Researcher: What surface does this nanobody cover on Piscirickettsia thioredoxin? The target is: METLLCLTNENFDQTVEDNELTVVEFHADWCEPCRSFDKVFVEVAKEHADVVFAKIDTEKEVELAREFHVRSIPRLMIFKKNVVVADQTGELPFDVVNDLIKQAKSLDMSDIHQHMAKQFLS

The starting binder is: QVQLQESGGGLVQAGGSLRLSCAASGRTKYINAYGWFRKAPGKEREFVAAIVRVDDTTYYADSVKGRFAFSRDNAKNTVYLQMNSLKPEDTAVYYCVASYRLGRDLSDPESYYYWGQGTQVTVSS

The two are predicted to dock like this:
Amino acid sequence: METLLCLTNENFDQTVEDNELTVVEFHADWCEPCRSFDKVFVEVAKEHADVVFAKIDTEKEVELAREFHVRSIPRLMIFKKNVVVADQTGELPFDVVNDLIKQAKSLDMSDIHQHMAKQFLS
Amino acid sequence: QVQLQESGGGLVQAGGSLRLSCAASGRTKYINAYGWFRKAPGKEREFVAAIVRVDDTTYYADSVKGRFAFSRDNAKNTVYLQMNSLKPEDTAVYYCVASYRLGRDLSDPESYYYWGQGTQVTVSS
């Protein structure tokens, strides 16, 4: 059974809206680090059956890649309740991806306001 | 793609007020922050203000703190910059900006992926 979704410009917004957590990989067929990262992505997905794991082909989905300013692949983004709560570039190890998802699961949306603000100079 | 349209610029005497508006359209639901930057002739772009979408927390450059107020109307996808006690030094093109990224320095122009065309504000003495 396929546990990964293919996201397009047409189904992206509904997918993110319908699910509490969506983990997205931006990739391309020519990208060797992406193929290596795909193995990690599949293994982490097995540990989180309650989370949607999805892939965006940057060669086919030019508008999505442009919208999120994808300049390097692989790139991982995590959406919780329409908010980008994680955004990482490069091939990540299993433990890093797993920890990001656990952190995203435990985020209270009121706490997310504090996380968004703490990078700002006051 | 997100598009930002500024309005409300113009000519005003020193000590006067203006309210800038920025209407956002497109895939706006992922935007986490809006901001204003300004560019005067011969100067680099300068941070003016930022607002965080989820809780409306606002941040201001020291040069405008206490005079400018940033607010948001979620129902209209519009943000506002109320500018009071204007000085000739406030003369610039004002740009509305937006970002979906979390955990970026909101005072850094490179943190913002979406930029409006700008609206001219001119403060005469």

Modeller: It spans two helices bearing acidic residues, neighbouring hydrophobic strands and the C-terminal region. Every structure and outcome here reflects how a predictive model sees the interface, not a laboratory measurement. Numbering runs sequentially along each chain, without an antibody scheme. Each mutant is compared with the template, the best design so far.

Researcher: What happens with binder tyrosine 30 to tryptophan and aspartate 105 to asparagine?

Modeller: Predicted binding is much weaker. In CDR1, Tyr30 nestles among target residues including Phe12, Val16, Phe68 and Phe79, and hydrogen-bonds to Asp13. Asp105 in CDR3 has no consistent partner. The mutant cannot be placed reliably, and this pair alone cannot show which replacement is responsible.

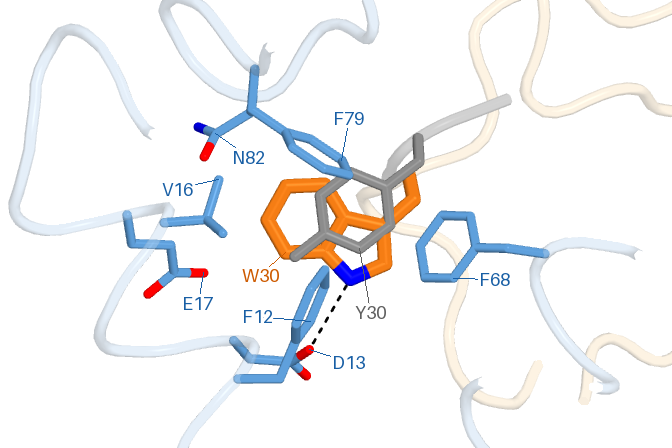
Tyrosine 30 (gray) to tryptophan (orange), with target residues in blue, including Phe12, Asp13 and Phe68. Each close-up shows one of several predicted models, with close polar atoms joined by dashes; a bond that most other predictions lack is treated as absent in the text.

Researcher: And tyrosine 30 to tryptophan alone?

Modeller: Computed binding again goes down sharply, leaving no dependable pose. This replacement is therefore enough, probably because the larger indole cannot fit the tyrosine's niche.

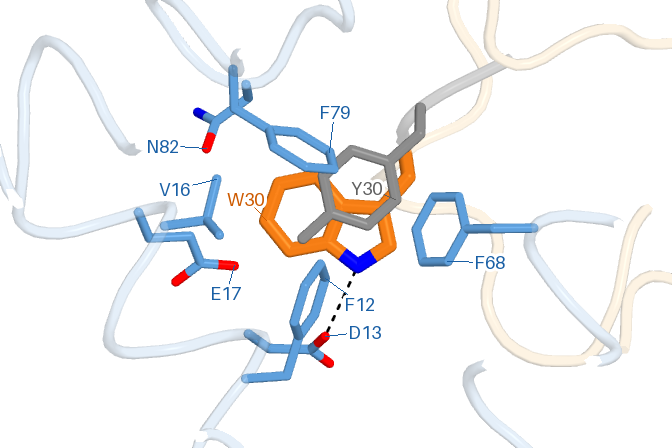
Tyrosine 30 to tryptophan, beside target Phe12, Val16 and Phe79.

Researcher: Lysine 29 to serine, with glycine 103 to aspartate?

Modeller: That mutant scores below the template. Lys29 in CDR1 forms a salt bridge with target Glu17, whereas serine makes only a backbone hydrogen bond to Asn82. In CDR3, Gly103 grazes target Gln119, and aspartate finds no lasting contact. Losing the charge pair may explain the drop, though neither replacement is isolated.

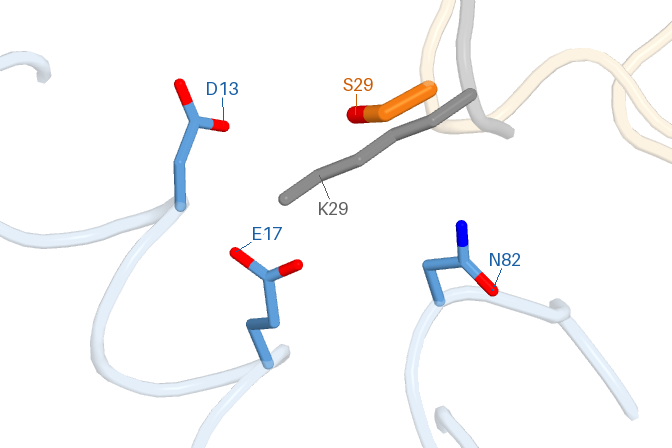
Lysine 29 to serine, with target Asp13, Glu17 and Asn82.

Researcher: What about arginine 27 to lysine and aspartate 55 to asparagine?

Modeller: Predicted affinity is far lower, and the pose is uncertain. Arg27 in CDR1 hydrogen-bonds to target Asn9 and forms salt bridges with Asp13 and Glu67. Lysine may be unable to span that network, but Asp55, which rests against target His113 from CDR2, changes too.

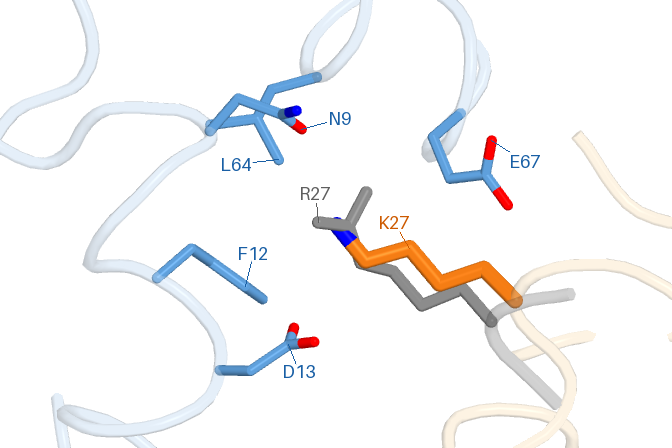
Arginine 27 to lysine, near target Asn9, Asp13 and Glu67.

Researcher: Arginine 101 to glutamate?

Modeller: Computed binding is essentially unchanged, so the template stays. This CDR3 arginine pairs with target Asp87 but lies near the positive Arg75. Glutamate still touches Asp87, now as a like charge. Neither charge seems ideal on this mixed patch.

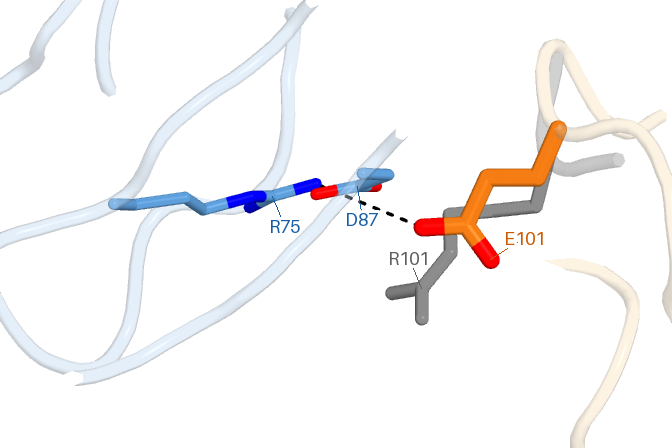
Arginine 101 to glutamate, with target Arg75 and Asp87.

Researcher: Tyrosine 59 to isoleucine?

Modeller: It scores level with the template and is not kept. Both side chains lean on target Phe120 from CDR2, suggesting that this contact needs no aromatic ring.

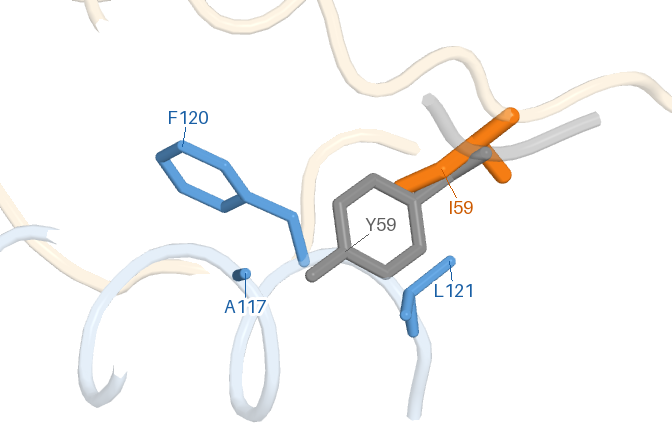
Tyrosine 59 to isoleucine, beside target Ala117, Phe120 and Leu121.

Researcher: Arginine 101 to methionine, plus leucine 102 to tyrosine?

Modeller: Predicted binding is stronger, and this becomes the template. Met101 gives up the salt bridge and lies along the target strand from Val84 to Asp87. Leu102 touches target Val85 and Met116; tyrosine keeps Val85, reaches Leu107 and Ile112, and pairs its backbone with Val84. Uncharged bulk plausibly suits this largely hydrophobic surface, but the credit belongs to the pair.

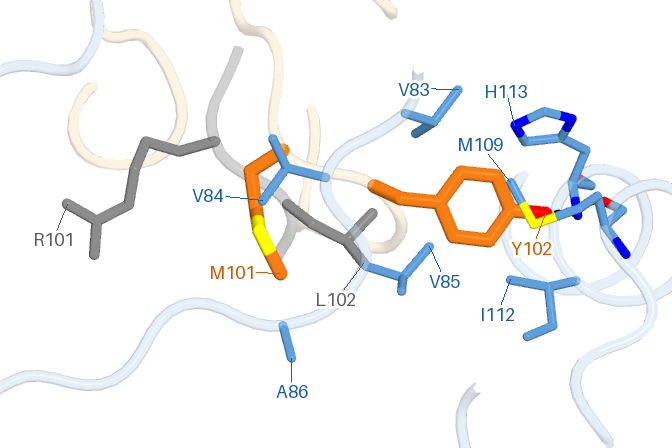
Arginine 101 to methionine and leucine 102 to tyrosine, with target Val84, Val85 and Ile112.

Researcher: Tyrosine 30 to aspartate and tyrosine 113 to leucine?

Modeller: Together they are predicted to weaken binding greatly, and no trustworthy pose emerges. Aspartate would remove the ring from the hydrophobic niche and put negative charge beside target Asp13. Replacing Tyr113, which contacts target His69 from CDR3, may contribute.

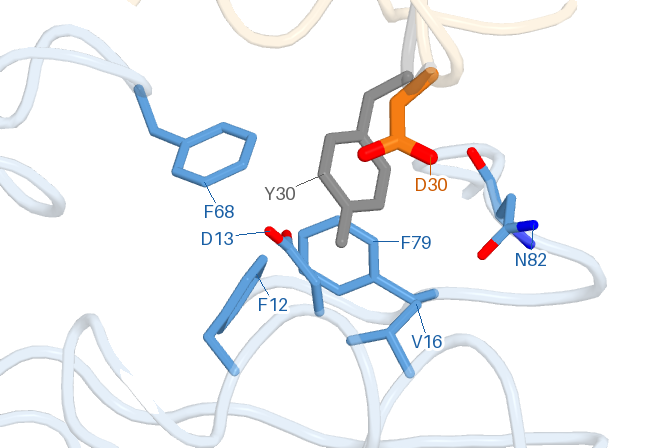
Tyrosine 30 to aspartate, overlaid on the earlier design's pose, with target Phe12, Asp13 and Phe68.

Researcher: How does tyrosine 100 to phenylalanine fare?

Modeller: Computed binding goes down. The CDR3 ring still meets target Phe68, Met77 and Val84, but hydrogen bonds to Arg75 and the Phe68 backbone disappear. The hydroxyl apparently adds something that packing alone cannot supply.

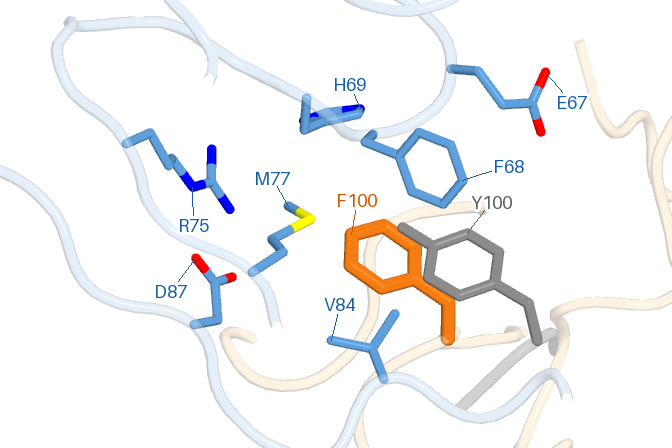
Tyrosine 100 to phenylalanine, among target Phe68, Arg75 and Met77.

Researcher: Valine 54 to serine, with tyrosine 102 to methionine?

Modeller: This mutant scores far below the template. Val54 in CDR2 has no regular partner, while serine hydrogen-bonds to target His113. Met102 retains the backbone bond to target Val84 and touches Val83 and Ile112, but loses Val85 and Leu107. The missing ring is a plausible cause, although serine could share the blame.

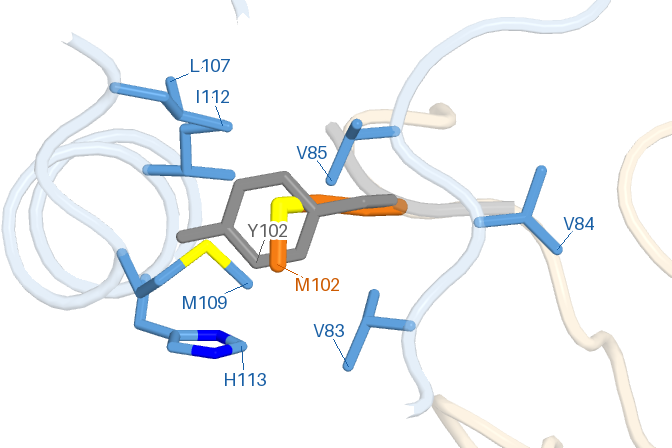
Tyrosine 102 to methionine, with target Val85, Leu107 and Ile112.

Researcher: Tyrosine 114 to tryptophan?

Modeller: Predicted affinity is much lower. Tyr114 in CDR3 hydrogen-bonds to both backbone and side chain of target Glu67 and touches His69. Tryptophan merely rests against Glu67, and binder Val2 and Tyr113 lose their backbone hydrogen bonds, suggesting that the bigger ring dislodges its neighbours.

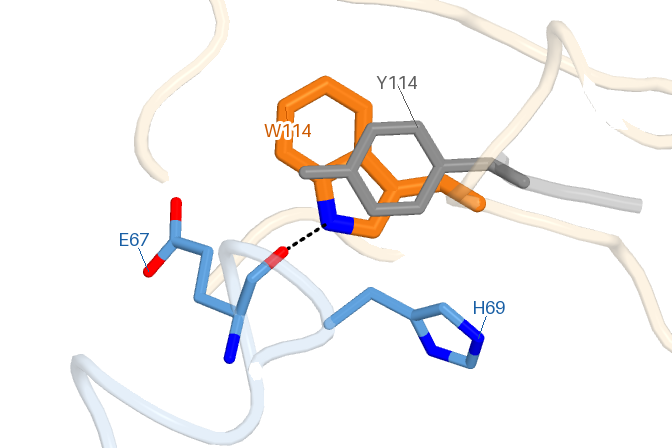
Tyrosine 114 to tryptophan, beside target Glu67 and His69.

Researcher: Arginine 27 to asparagine and valine 54 to glutamine?

Modeller: Computed binding goes down steeply, without a credible pose. Asparagine is short and neutral, so it cannot reproduce the salt bridge to target Asp13. Since binder Val54 has no stable contact, position 27 is the likelier cause.

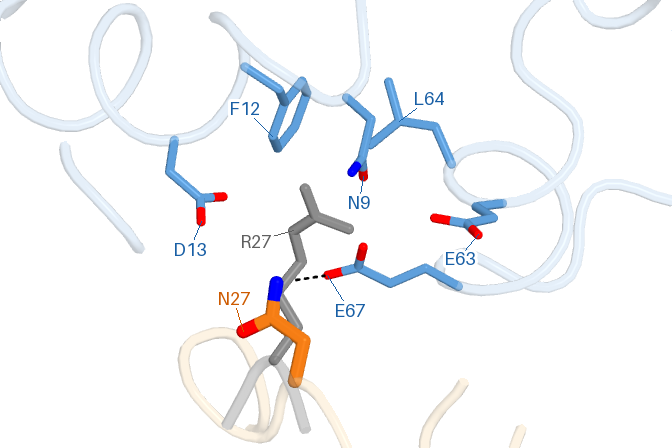
Arginine 27 to asparagine, near target Asn9, Asp13 and Glu67.

Researcher: Arginine 27 to glycine, with arginine 104 to proline?

Modeller: Predicted binding is far weaker, and the binder's placement is unresolved. Glycine removes the side chain that reaches target Asn9 and Asp13. Arg104 only brushes target Met116, though proline could also distort CDR3.

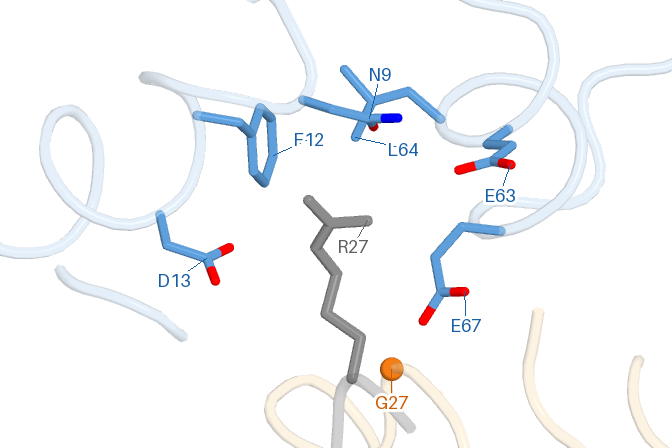
Arginine 27 to glycine, with target Asn9, Asp13 and Glu67.

Researcher: What about tyrosine 113 to histidine?

Modeller: Computed binding goes up, and the replacement joins the template. Histidine preserves the backbone hydrogen bond to target His69 but loses the tyrosine's packing there. These contacts do not explain the gain.

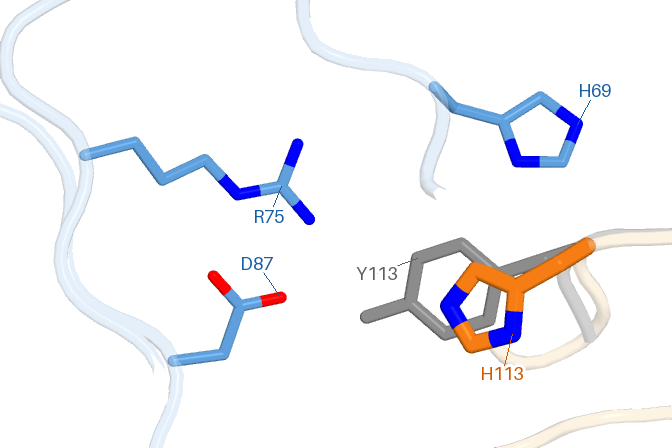
Tyrosine 113 to histidine, with target His69, Arg75 and Asp87.

Researcher: Leucine 106 to isoleucine?

Modeller: Predicted affinity holds about steady, and leucine stays. It sits against target Met116 from CDR3, whereas isoleucine only skims Met116 and Phe120. New contacts from binder Thr58 and Tyr60 to target Ser122 may compensate.

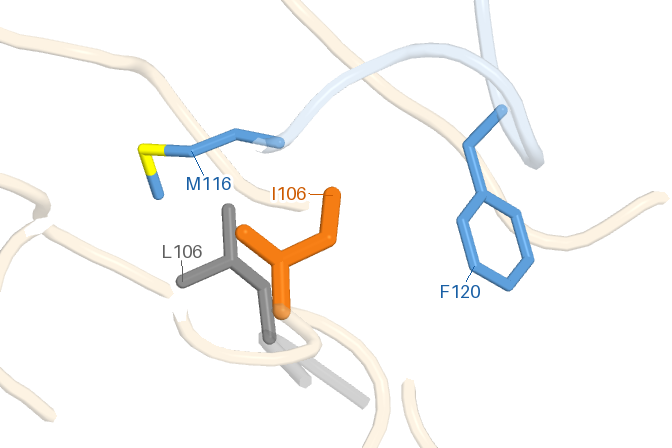
Leucine 106 to isoleucine, beside target Met116 and Phe120.

Researcher: Valine 54 to arginine?

Modeller: It scores above the template and is kept. Valine scarcely reaches target Ile112, while arginine lies against Lys81 and Met109. Its long side chain may supply enough packing to outweigh the like charge of Lys81.

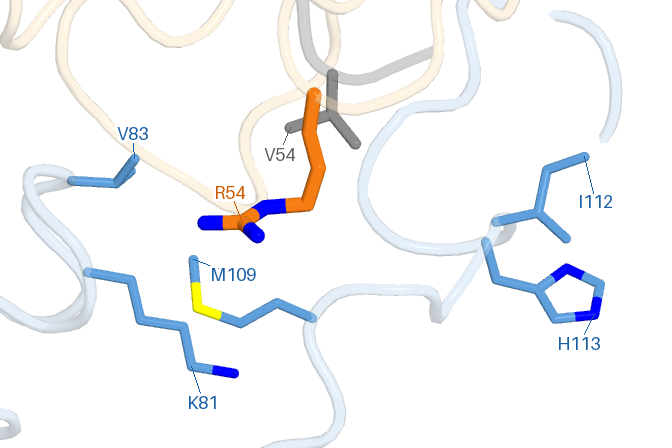
Valine 54 to arginine, near target Lys81, Met109 and Ile112.

Researcher: Which design is best overall?

Modeller: The one carrying Arg54, Met101, Tyr102 and His113. Its predicted binding is far stronger than the starting binder's, with a confidently modelled interface: QVQLQESGGGLVQAGGSLRLSCAASGRTKYINAYGWFRKAPGKEREFVAAIVRRDDTTYYADSVKGRFAFSRDNAKNTVYLQMNSLKPEDTAVYYCVASYMYGRDLSDPESYHYWGQGTQVTVSS

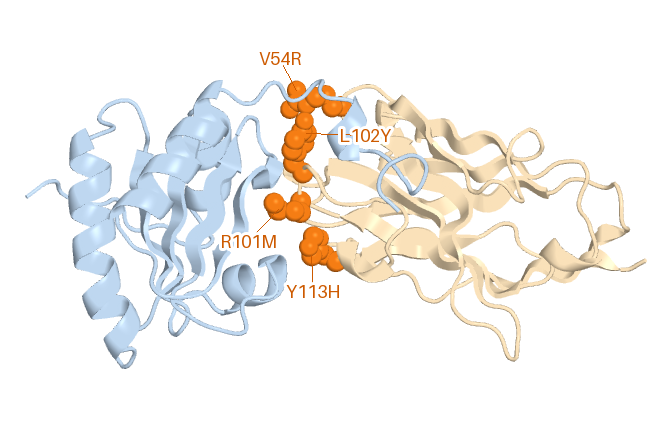
The final complex, with the target pale blue, the binder pale orange and side chains differing from the start as orange spheres.

Researcher: What does this target want from a binder?

Modeller: The predictions favor Tyr30 in the hydrophobic niche, with Tyr100 and Tyr114 hydrogen-bonding to target Phe68 and Glu67 respectively. Binder Arg27 and Lys29 appear to suit the acidic helices, though that evidence comes from paired replacements. Along the hydrophobic strand, the predictions prefer binder Met101 and Tyr102 together, and elsewhere a long arginine at 54 and histidine at 113. Binder positions 59 and 106 tolerate isoleucine. The predictions argue against tryptophan at 30 or 114, removing the hydroxyl at 100 and, less certainly, placing an acid at 30, replacing Arg27 or Lys29, or giving up the ring at 102.